Scientist: The target is the bacterial toxin Doc (death on curing protein).

Target sequence: MPSIELHPDIYHEVSEAYRWYESKTTGLGEDFLNELESAFALIVELPDTWPVLSNSFRRYLLKRFPYGIIYKINKDQIFIVAVMHLSREPYYWRNRA

Starting minibinder: MKKKTRSELIRMAKLKLKVLAAIYDNILIIAEEMAAAASGGGGDDYDDYDFEEEENFIEQLEKNFEKHVDELVEIIEELKKLQ

Predicted starting complex, target first:
């Protein structure tokens, strides 16, 4: 089973999204976290399934929320680079890898 | 190669079904964005939309969908052998 590591900036990205959704509707932030956790599990289980963007980065799209998970595979490690709102500038995470 | 138990095969099949559903969802999201970009009259937020890149993503997802369907069929055939 490959290990998963998250870039430090992701904690802020996820915390901001959680607070924003929770401020809109009680429980919506938890729904976001639950879908995010499910997505991480699918990425860990079958990491080669999701589309390659460029330079071996891959993108998984959440269903209920306009967010994408950007990650790469390095041997037996999965490195999560971004949990990005899809309206942000593409590739703002480029320097995190 | 170790023989898989019935419960292991069921777990593997459930994982494949979850992955297939997620692939479908990802394709649908991209296809809906492409449709909006094509029909929206191009002068708005979709001016720089890269249809070729997004079509490539759908093609990758479709290929992987077929692969996981084939693997699911193999799991089901093994389950049949255990009955």
């Amino acid at each position: 089973m490959p290990s998963i590591e998250l870039h430090p900036d992701i904690y802020h990205e996820v915390s901001e999204a959680y607070r924003w959704y929770e401020s809109k509707t009680t429980g919506l932030g938890e729904d976001f976290l639950n879908e995010l956790e499910s997505a991480f599990a699918l990425i860990v289980e079958l990491p080669d399934t999701w589309p390659v963007l460029s330079n071996s980065f891959r993108r998984y799209l959440l269903k209920r929320f306009p967010y994408g998970i950007i990650y790469k595979i390095n041997k037996d490690q999965i490195f999560i680079v971004a949990v990005m709102h899809l309206s942000r500038e593409p590739y703002y995470w480029r320097n995190r890898a | 190669m170790k023989k898989k138990t019935r419960s292991e095969l069921i777990r593997m099949a459930k994982l494949k079904l979850k992955v297939l559903a997620a692939i479908y969802d990802n394709i649908l999201i991209i296809a809906e964005e492409m449709a909006a970009a094509a029909s929206g009259g191009g002068g708005d937020d979709y001016d720089d939309y890269d249809f070729e890149e997004e079509e490539n993503f759908i093609e990758q997802l479709e290929k992987n969908f077929e692969k996981h369907v084939d693997e699911l069929v193999e799991i089901i055939e093994e389950l049949k052998k255990l009955q």

Colleague: All structures and outcomes here are computed, and none has been measured experimentally.

Scientist: The first trial makes L15I, V19I, E53K and L61K in the binder. What do they do?

Colleague: Originally, binder Leu15 touches target Glu45, Val19 meets target Leu46, Glu53 grazes target Tyr91, and Leu61 rests on target Trp50 and Pro51. Predicted affinity falls sharply. No reliable pose emerges, so any explanation is tentative, but lysine may suit that nonpolar patch poorly.

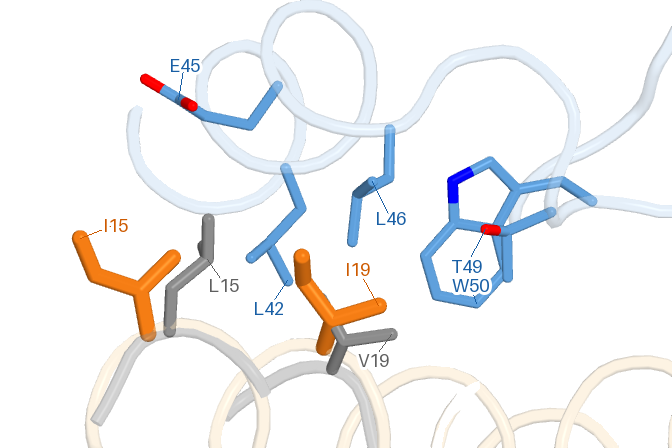
L15I and V19I overlaid on the earlier pose near target Glu45 and Leu46, with old side chains gray, new ones orange and target residues blue. In every panel, a dashed line is a polar contact in that particular model; the text goes by what most predictions agree on, which may be fewer bonds.

Scientist: What about A22Q, D25Y, I29V and F57H?

Colleague: On the target, Ala22 contacts Trp50 and Tyr60, Asp25 salt-bridges Lys63, Ile29 touches Leu61, and Phe57 covers Pro51, Leu53 and Arg59. The variant ranks worse. Gln22, Tyr25 and His57 hydrogen-bond to target Tyr60, Lys63 and Arg59 respectively, but perhaps cannot replace the lost charge pair.

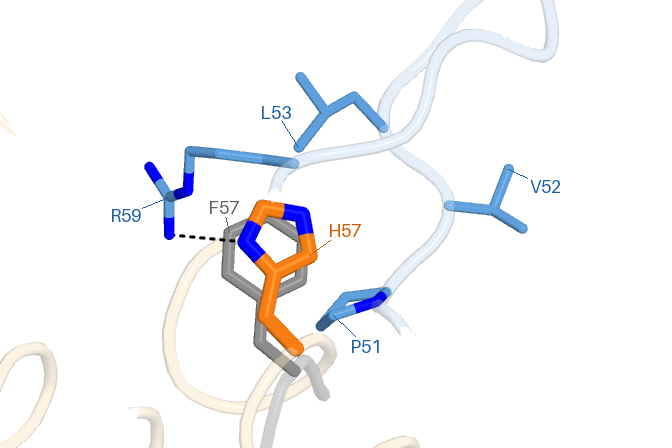
F57H beside target Pro51, Leu53 and Arg59.

Scientist: And V19G, D44P and D48Y? Val19 meets target Leu46, while both loop aspartates lack steady contacts.

Colleague: Predicted affinity rises, and this becomes the parent sequence. Gly19 only grazes the target and neither new loop residue settles against it, but binder Leu15 now reaches target Leu46. Less bulk or less negative charge might help, though the contacts give no clear explanation.

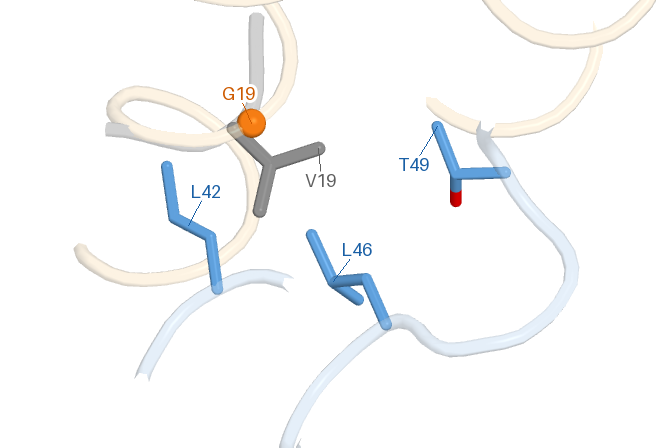
V19G near target Leu42, Leu46 and Thr49.

Scientist: What follows from I23A, N26T, E53A and F57L?

Colleague: In the parent sequence, Ile23 contacts target Thr49 and Trp50, Asn26 hydrogen-bonds to target Leu61's backbone, Glu53 bonds to target Tyr91, and Phe57 covers target Pro51, Leu53 and Arg59. This is expected to be a much weaker binder. Thr26 bonds to target Trp50 instead, Ala53 loses contact, and Ala23 scarcely reaches. These losses probably add up.

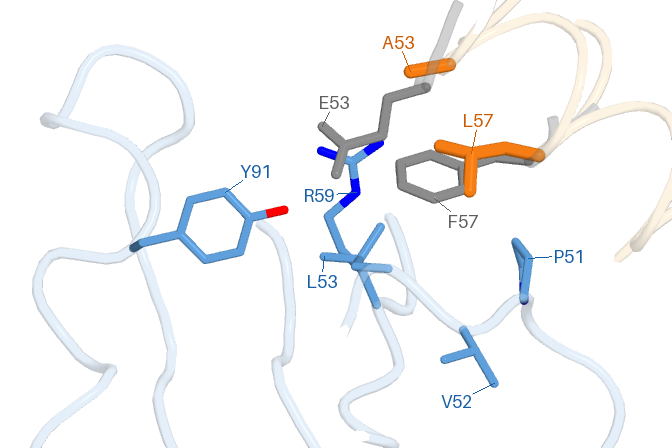
F57L and E53A near target Pro51, Arg59 and Tyr91.

Scientist: How do R11Q, L15W, Q60E and L61I fare?

Colleague: Arg11 brushes target Glu45, and Leu15 touches target Glu45 and Leu46. Binder Gln60 bonds to target Val52's backbone, and binder Leu61 lies on target Trp50 and Pro51. The predicted effect is negative. Trp15 adds target Ala41 and Leu42, but Glu60 and Ile61 keep only target Pro51, plausibly loosening the grip on that loop.

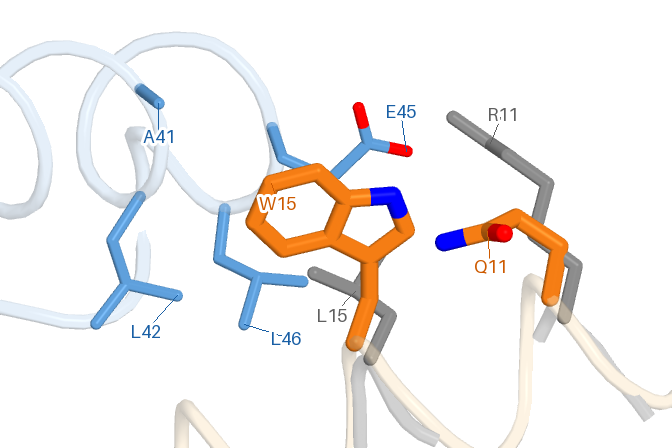
L15W and R11Q near target Ala41, Leu42 and Glu45.

Scientist: Consider A22I, D45E and N64S. Ala22 touches target Trp50 and Tyr60, Asp45 has no steady partner, and Asn64 bonds to target Thr49's backbone.

Colleague: Together they are predicted to weaken binding. Ser64 keeps the bond, binder Glu45 reaches target Ser87, and Ile22 adds target Leu42. However, binder Ile23 leaves target Trp50 and Gln60 leaves target Val52, suggesting that bulk at 22 displaces other contacts.

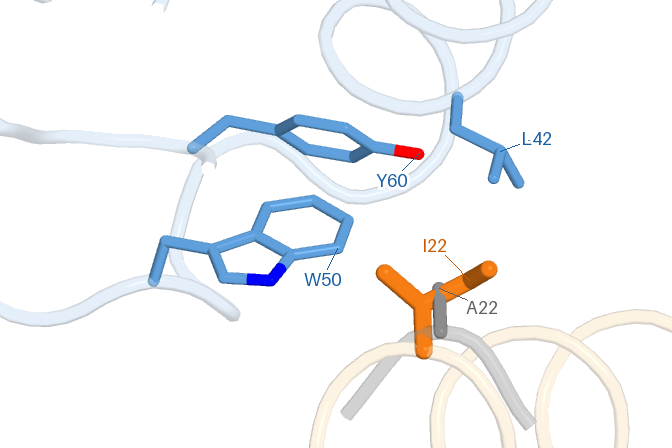
A22I among target Leu42, Trp50 and Tyr60.

Scientist: What of A22G, N26M, D45E and E54K?

Colleague: Ala22 sits on target Trp50 and Tyr60, Asn26 bonds to target Leu61's backbone, Asp45 is unengaged, and Glu54 salt-bridges target Arg59. Predicted affinity falls. Met26 packs broadly but cannot make that bond, Gly22 hardly touches, and Lys54 puts a positive charge near the arginine, which probably repels it.

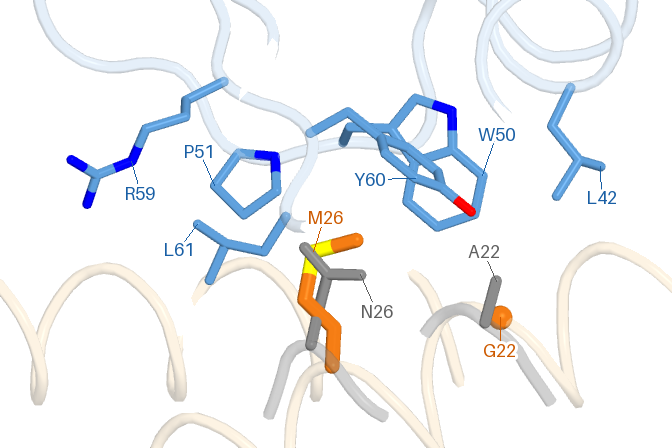
N26M and A22G near target Trp50, Tyr60 and Leu61.

Scientist: Next come E33R, D45E, F57A and N64S. Glu33 and Asp45 lack steady partners, Phe57 covers target Pro51, Leu53 and Arg59, and Asn64 bonds to target Thr49.

Colleague: The design ranks better and becomes the parent sequence. Arg33 hydrogen-bonds to target Leu86's backbone, binder Glu45 touches target Ser87, and Ser64 retains its bond. Ala57 keeps only target Pro51, while binder Glu53 gains target Leu53. Arginine's long reach may usefully extend the interface, but no substitution is tested alone.

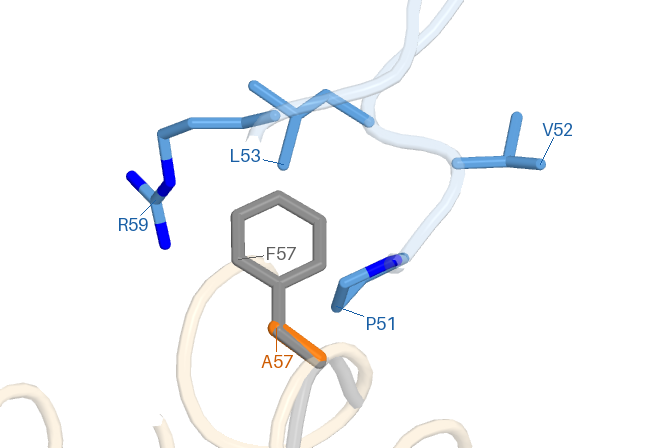
F57A near target Pro51, Leu53 and Arg59.

Scientist: How about L15I, N26Q and G40N? Leu15 contacts target Glu45 and Leu46, Asn26 bonds to target Leu61's backbone, and Gly40 has no steady contact.

Colleague: Predicted affinity is essentially unchanged, so the parent sequence stays. Ile15 and Gln26 preserve those contacts, probably because their chemistry resembles the originals. Gln26 adds target Trp50, while Arg33 loses its hydrogen bond.

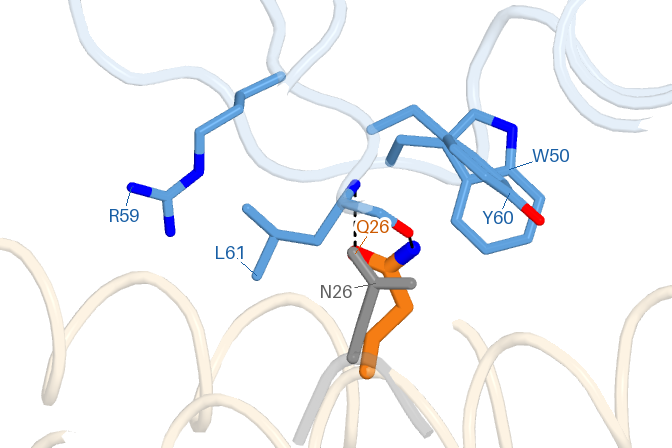
N26Q beside target Trp50 and Leu61.

Scientist: And D25N, I30P, E53R and E54K?

Colleague: Asp25 and Glu54 pair with target Lys63 and Arg59, Ile30 touches target Leu61, and Glu53 contacts target Leu53 and Tyr91. The variant ranks far worse. Both salt bridges vanish, and Arg53 finds no steady partner. Pro30 retains its contact, but proline lacks a backbone amide hydrogen and may strain the helix.

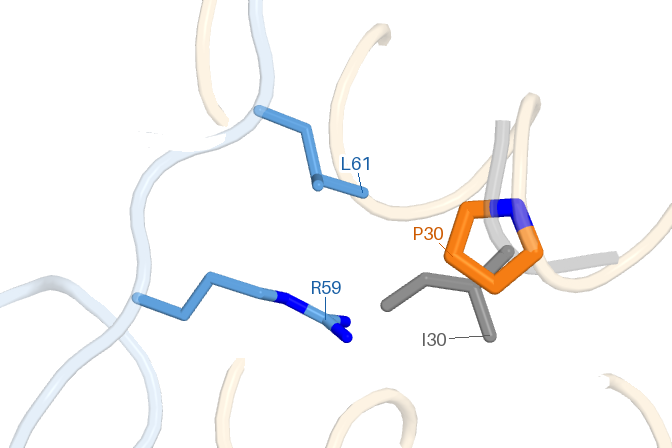
I30P near target Arg59 and Leu61.

Scientist: Suppose L15I and N26Q come with S39A. Leu15 and Asn26 start with the same partners as before, and Ser39 has none.

Colleague: The predicted effect is neutral, and nothing is carried forward. Ile15 keeps its contacts, and Gln26 keeps the backbone bond while adding target Trp50 and Tyr60. Losing Arg33's bond and binder Leu61's contact with target Trp50 may offset that gain.

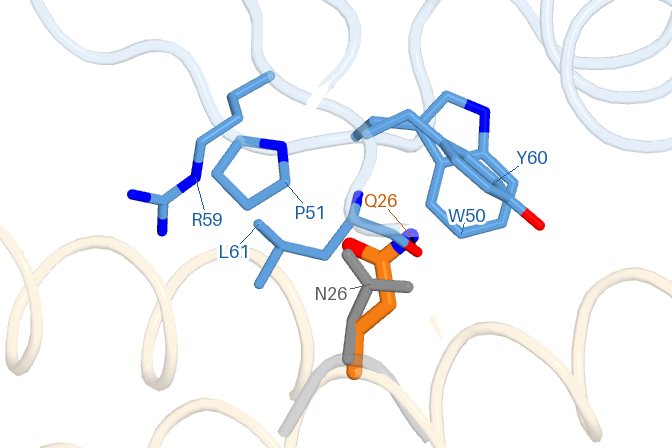
N26Q among target Trp50, Tyr60 and Leu61.

Scientist: What happens with K18G, G19L, D25T and I30W?

Colleague: Lys18 touches target Leu42, Gly19 skims target Leu42, Leu46 and Trp50, Asp25 pairs with target Lys63, and Ile30 meets target Leu61. Predicted affinity falls steeply. Gly18 and Thr25 lose contact, although Trp30 adds target Pro51 and Arg59. Leu19 takes target Glu45 and Leu46 from binder Leu15, hinting at crowding.

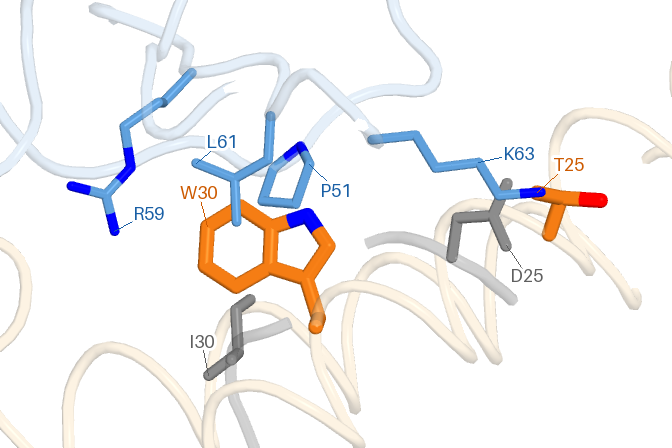
I30W and D25T near target Arg59, Leu61 and Lys63.

Scientist: Take I23V, E54G, A57V and L61Q. On the target, Ile23 touches Thr49 and Trp50, Glu54 pairs with Arg59, Ala57 meets Pro51, and binder Leu61 covers Trp50 and Pro51.

Colleague: A much weaker binder is expected. Gln61 bonds to target Thr49's backbone but leaves Trp50, Val23 loses target Thr49, and Gly54 forfeits the salt bridge. One new hydrogen bond seemingly cannot repay the lost packing and charge pairing.

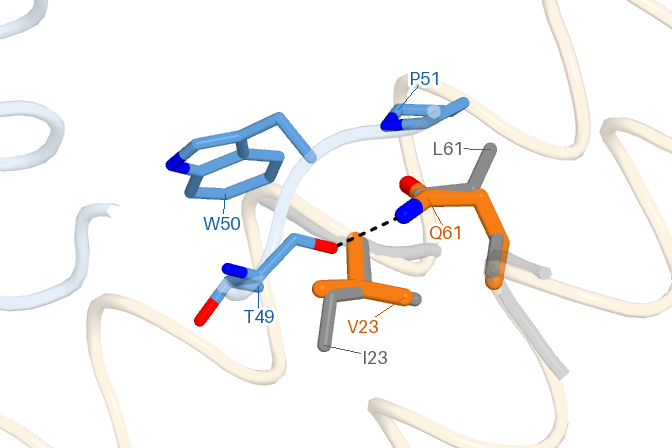
L61Q and I23V around target Thr49, Trp50 and Pro51.

Scientist: What about A22N, E54K and Q60N? Ala22 contacts target Trp50 and Tyr60, Glu54 pairs with target Arg59, and Gln60 bonds to target Val52.

Colleague: These are predicted to weaken binding greatly. Asn22 bonds to both aromatic residues, yet binder Ile23 loses target Trp50, again suggesting crowding. Lys54 has no steady partner, and Asn60, apparently too short, misses target Val52.

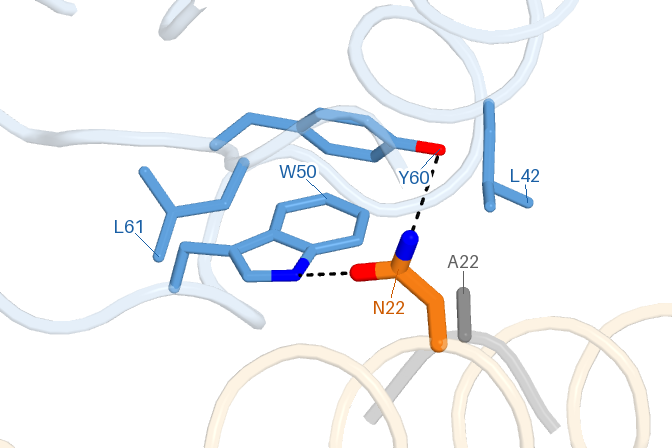
A22N beside target Trp50 and Tyr60.

Scientist: And K18I, D25W and N26L, where the old residues engage target Leu42, Lys63 and Leu61 respectively?

Colleague: The predicted effect is strongly negative. The pose shifts, and none of the new side chains holds a steady contact. Removing a salt bridge and a backbone hydrogen bond together may leave little to position the first helix.

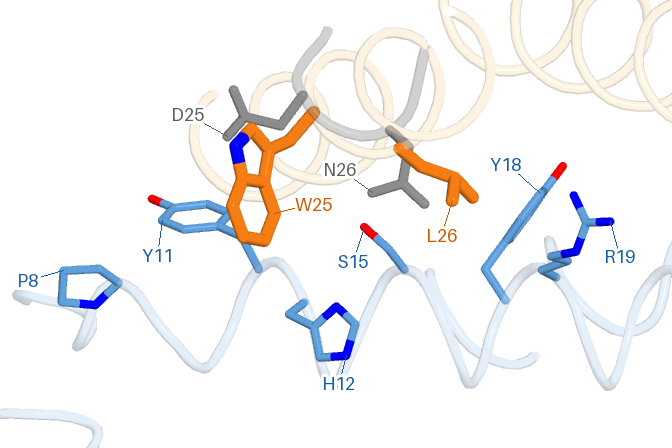
N26L and D25W, with the old binder overlaid on the new pose, and target Tyr11, His12, Ser15 and Tyr18.

Scientist: How do L15Y, N26F, E53V and L61V compare?

Colleague: Leu15 touches target Glu45 and Leu46, Asn26 bonds to target Leu61, Glu53 bonds to target Tyr91, and binder Leu61 covers target Trp50 and Pro51. This trial ranks worse. Tyr15 bonds to target Glu45's backbone and Phe26 packs widely, but the bonds at 26 and 53 disappear. Binder Val61 and Ala22 both miss target Trp50, which likely adds to the cost.

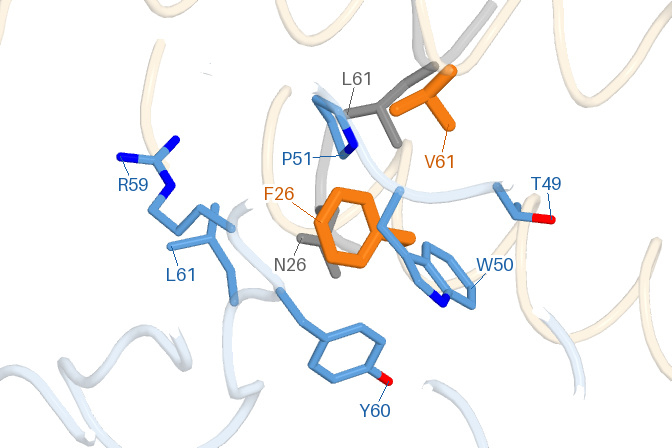
N26F and L61V around target Trp50, Pro51 and Leu61.

Scientist: Which design is best overall?

Colleague: The one combining V19G, D44P and D48Y with E33R, D45E, F57A and N64S. It ranks better than the start and has a confidently predicted interface, in which Tyr48 also touches target Glu89 and Pro90.

Final sequence: MKKKTRSELIRMAKLKLKGLAAIYDNILIIAERMAAAASGGGGPEYDYYDFEEEENAIEQLEKSFEKHVDELVEIIEELKKLQ

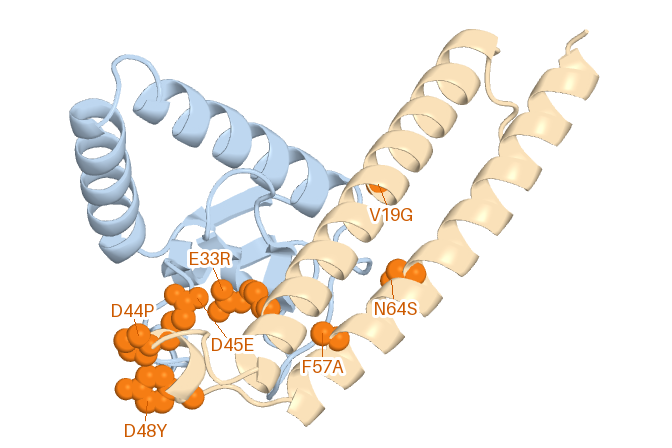
The final complex, with target pale blue, binder pale orange and side chains that differ from the start as orange spheres.

Scientist: What does this target want from a binder?

Colleague: The predictions favor nonpolar packing around target Trp50 and Pro51, supplied by binder Ala22, Ile23, Ala57 and Leu61. Binder Ile29 and Ile30 cover target Leu61, and leucine or isoleucine at 15 covers target Leu46. Acids at 25 and 54 pair with target Lys63 and Arg59, while Glu53 bonds to target Tyr91. The target's backbone takes hydrogen bonds from binder Asn26 or Gln26, Gln60, Ser64 or Asn64, and less consistently Arg33.

Because substitutions come in groups, individual preferences remain inferences. Still, the predictions disfavor bulk at binder positions 19 and 22, replacing Leu61, removing those acids, and trading backbone hydrogen bonds for extra hydrophobic contact.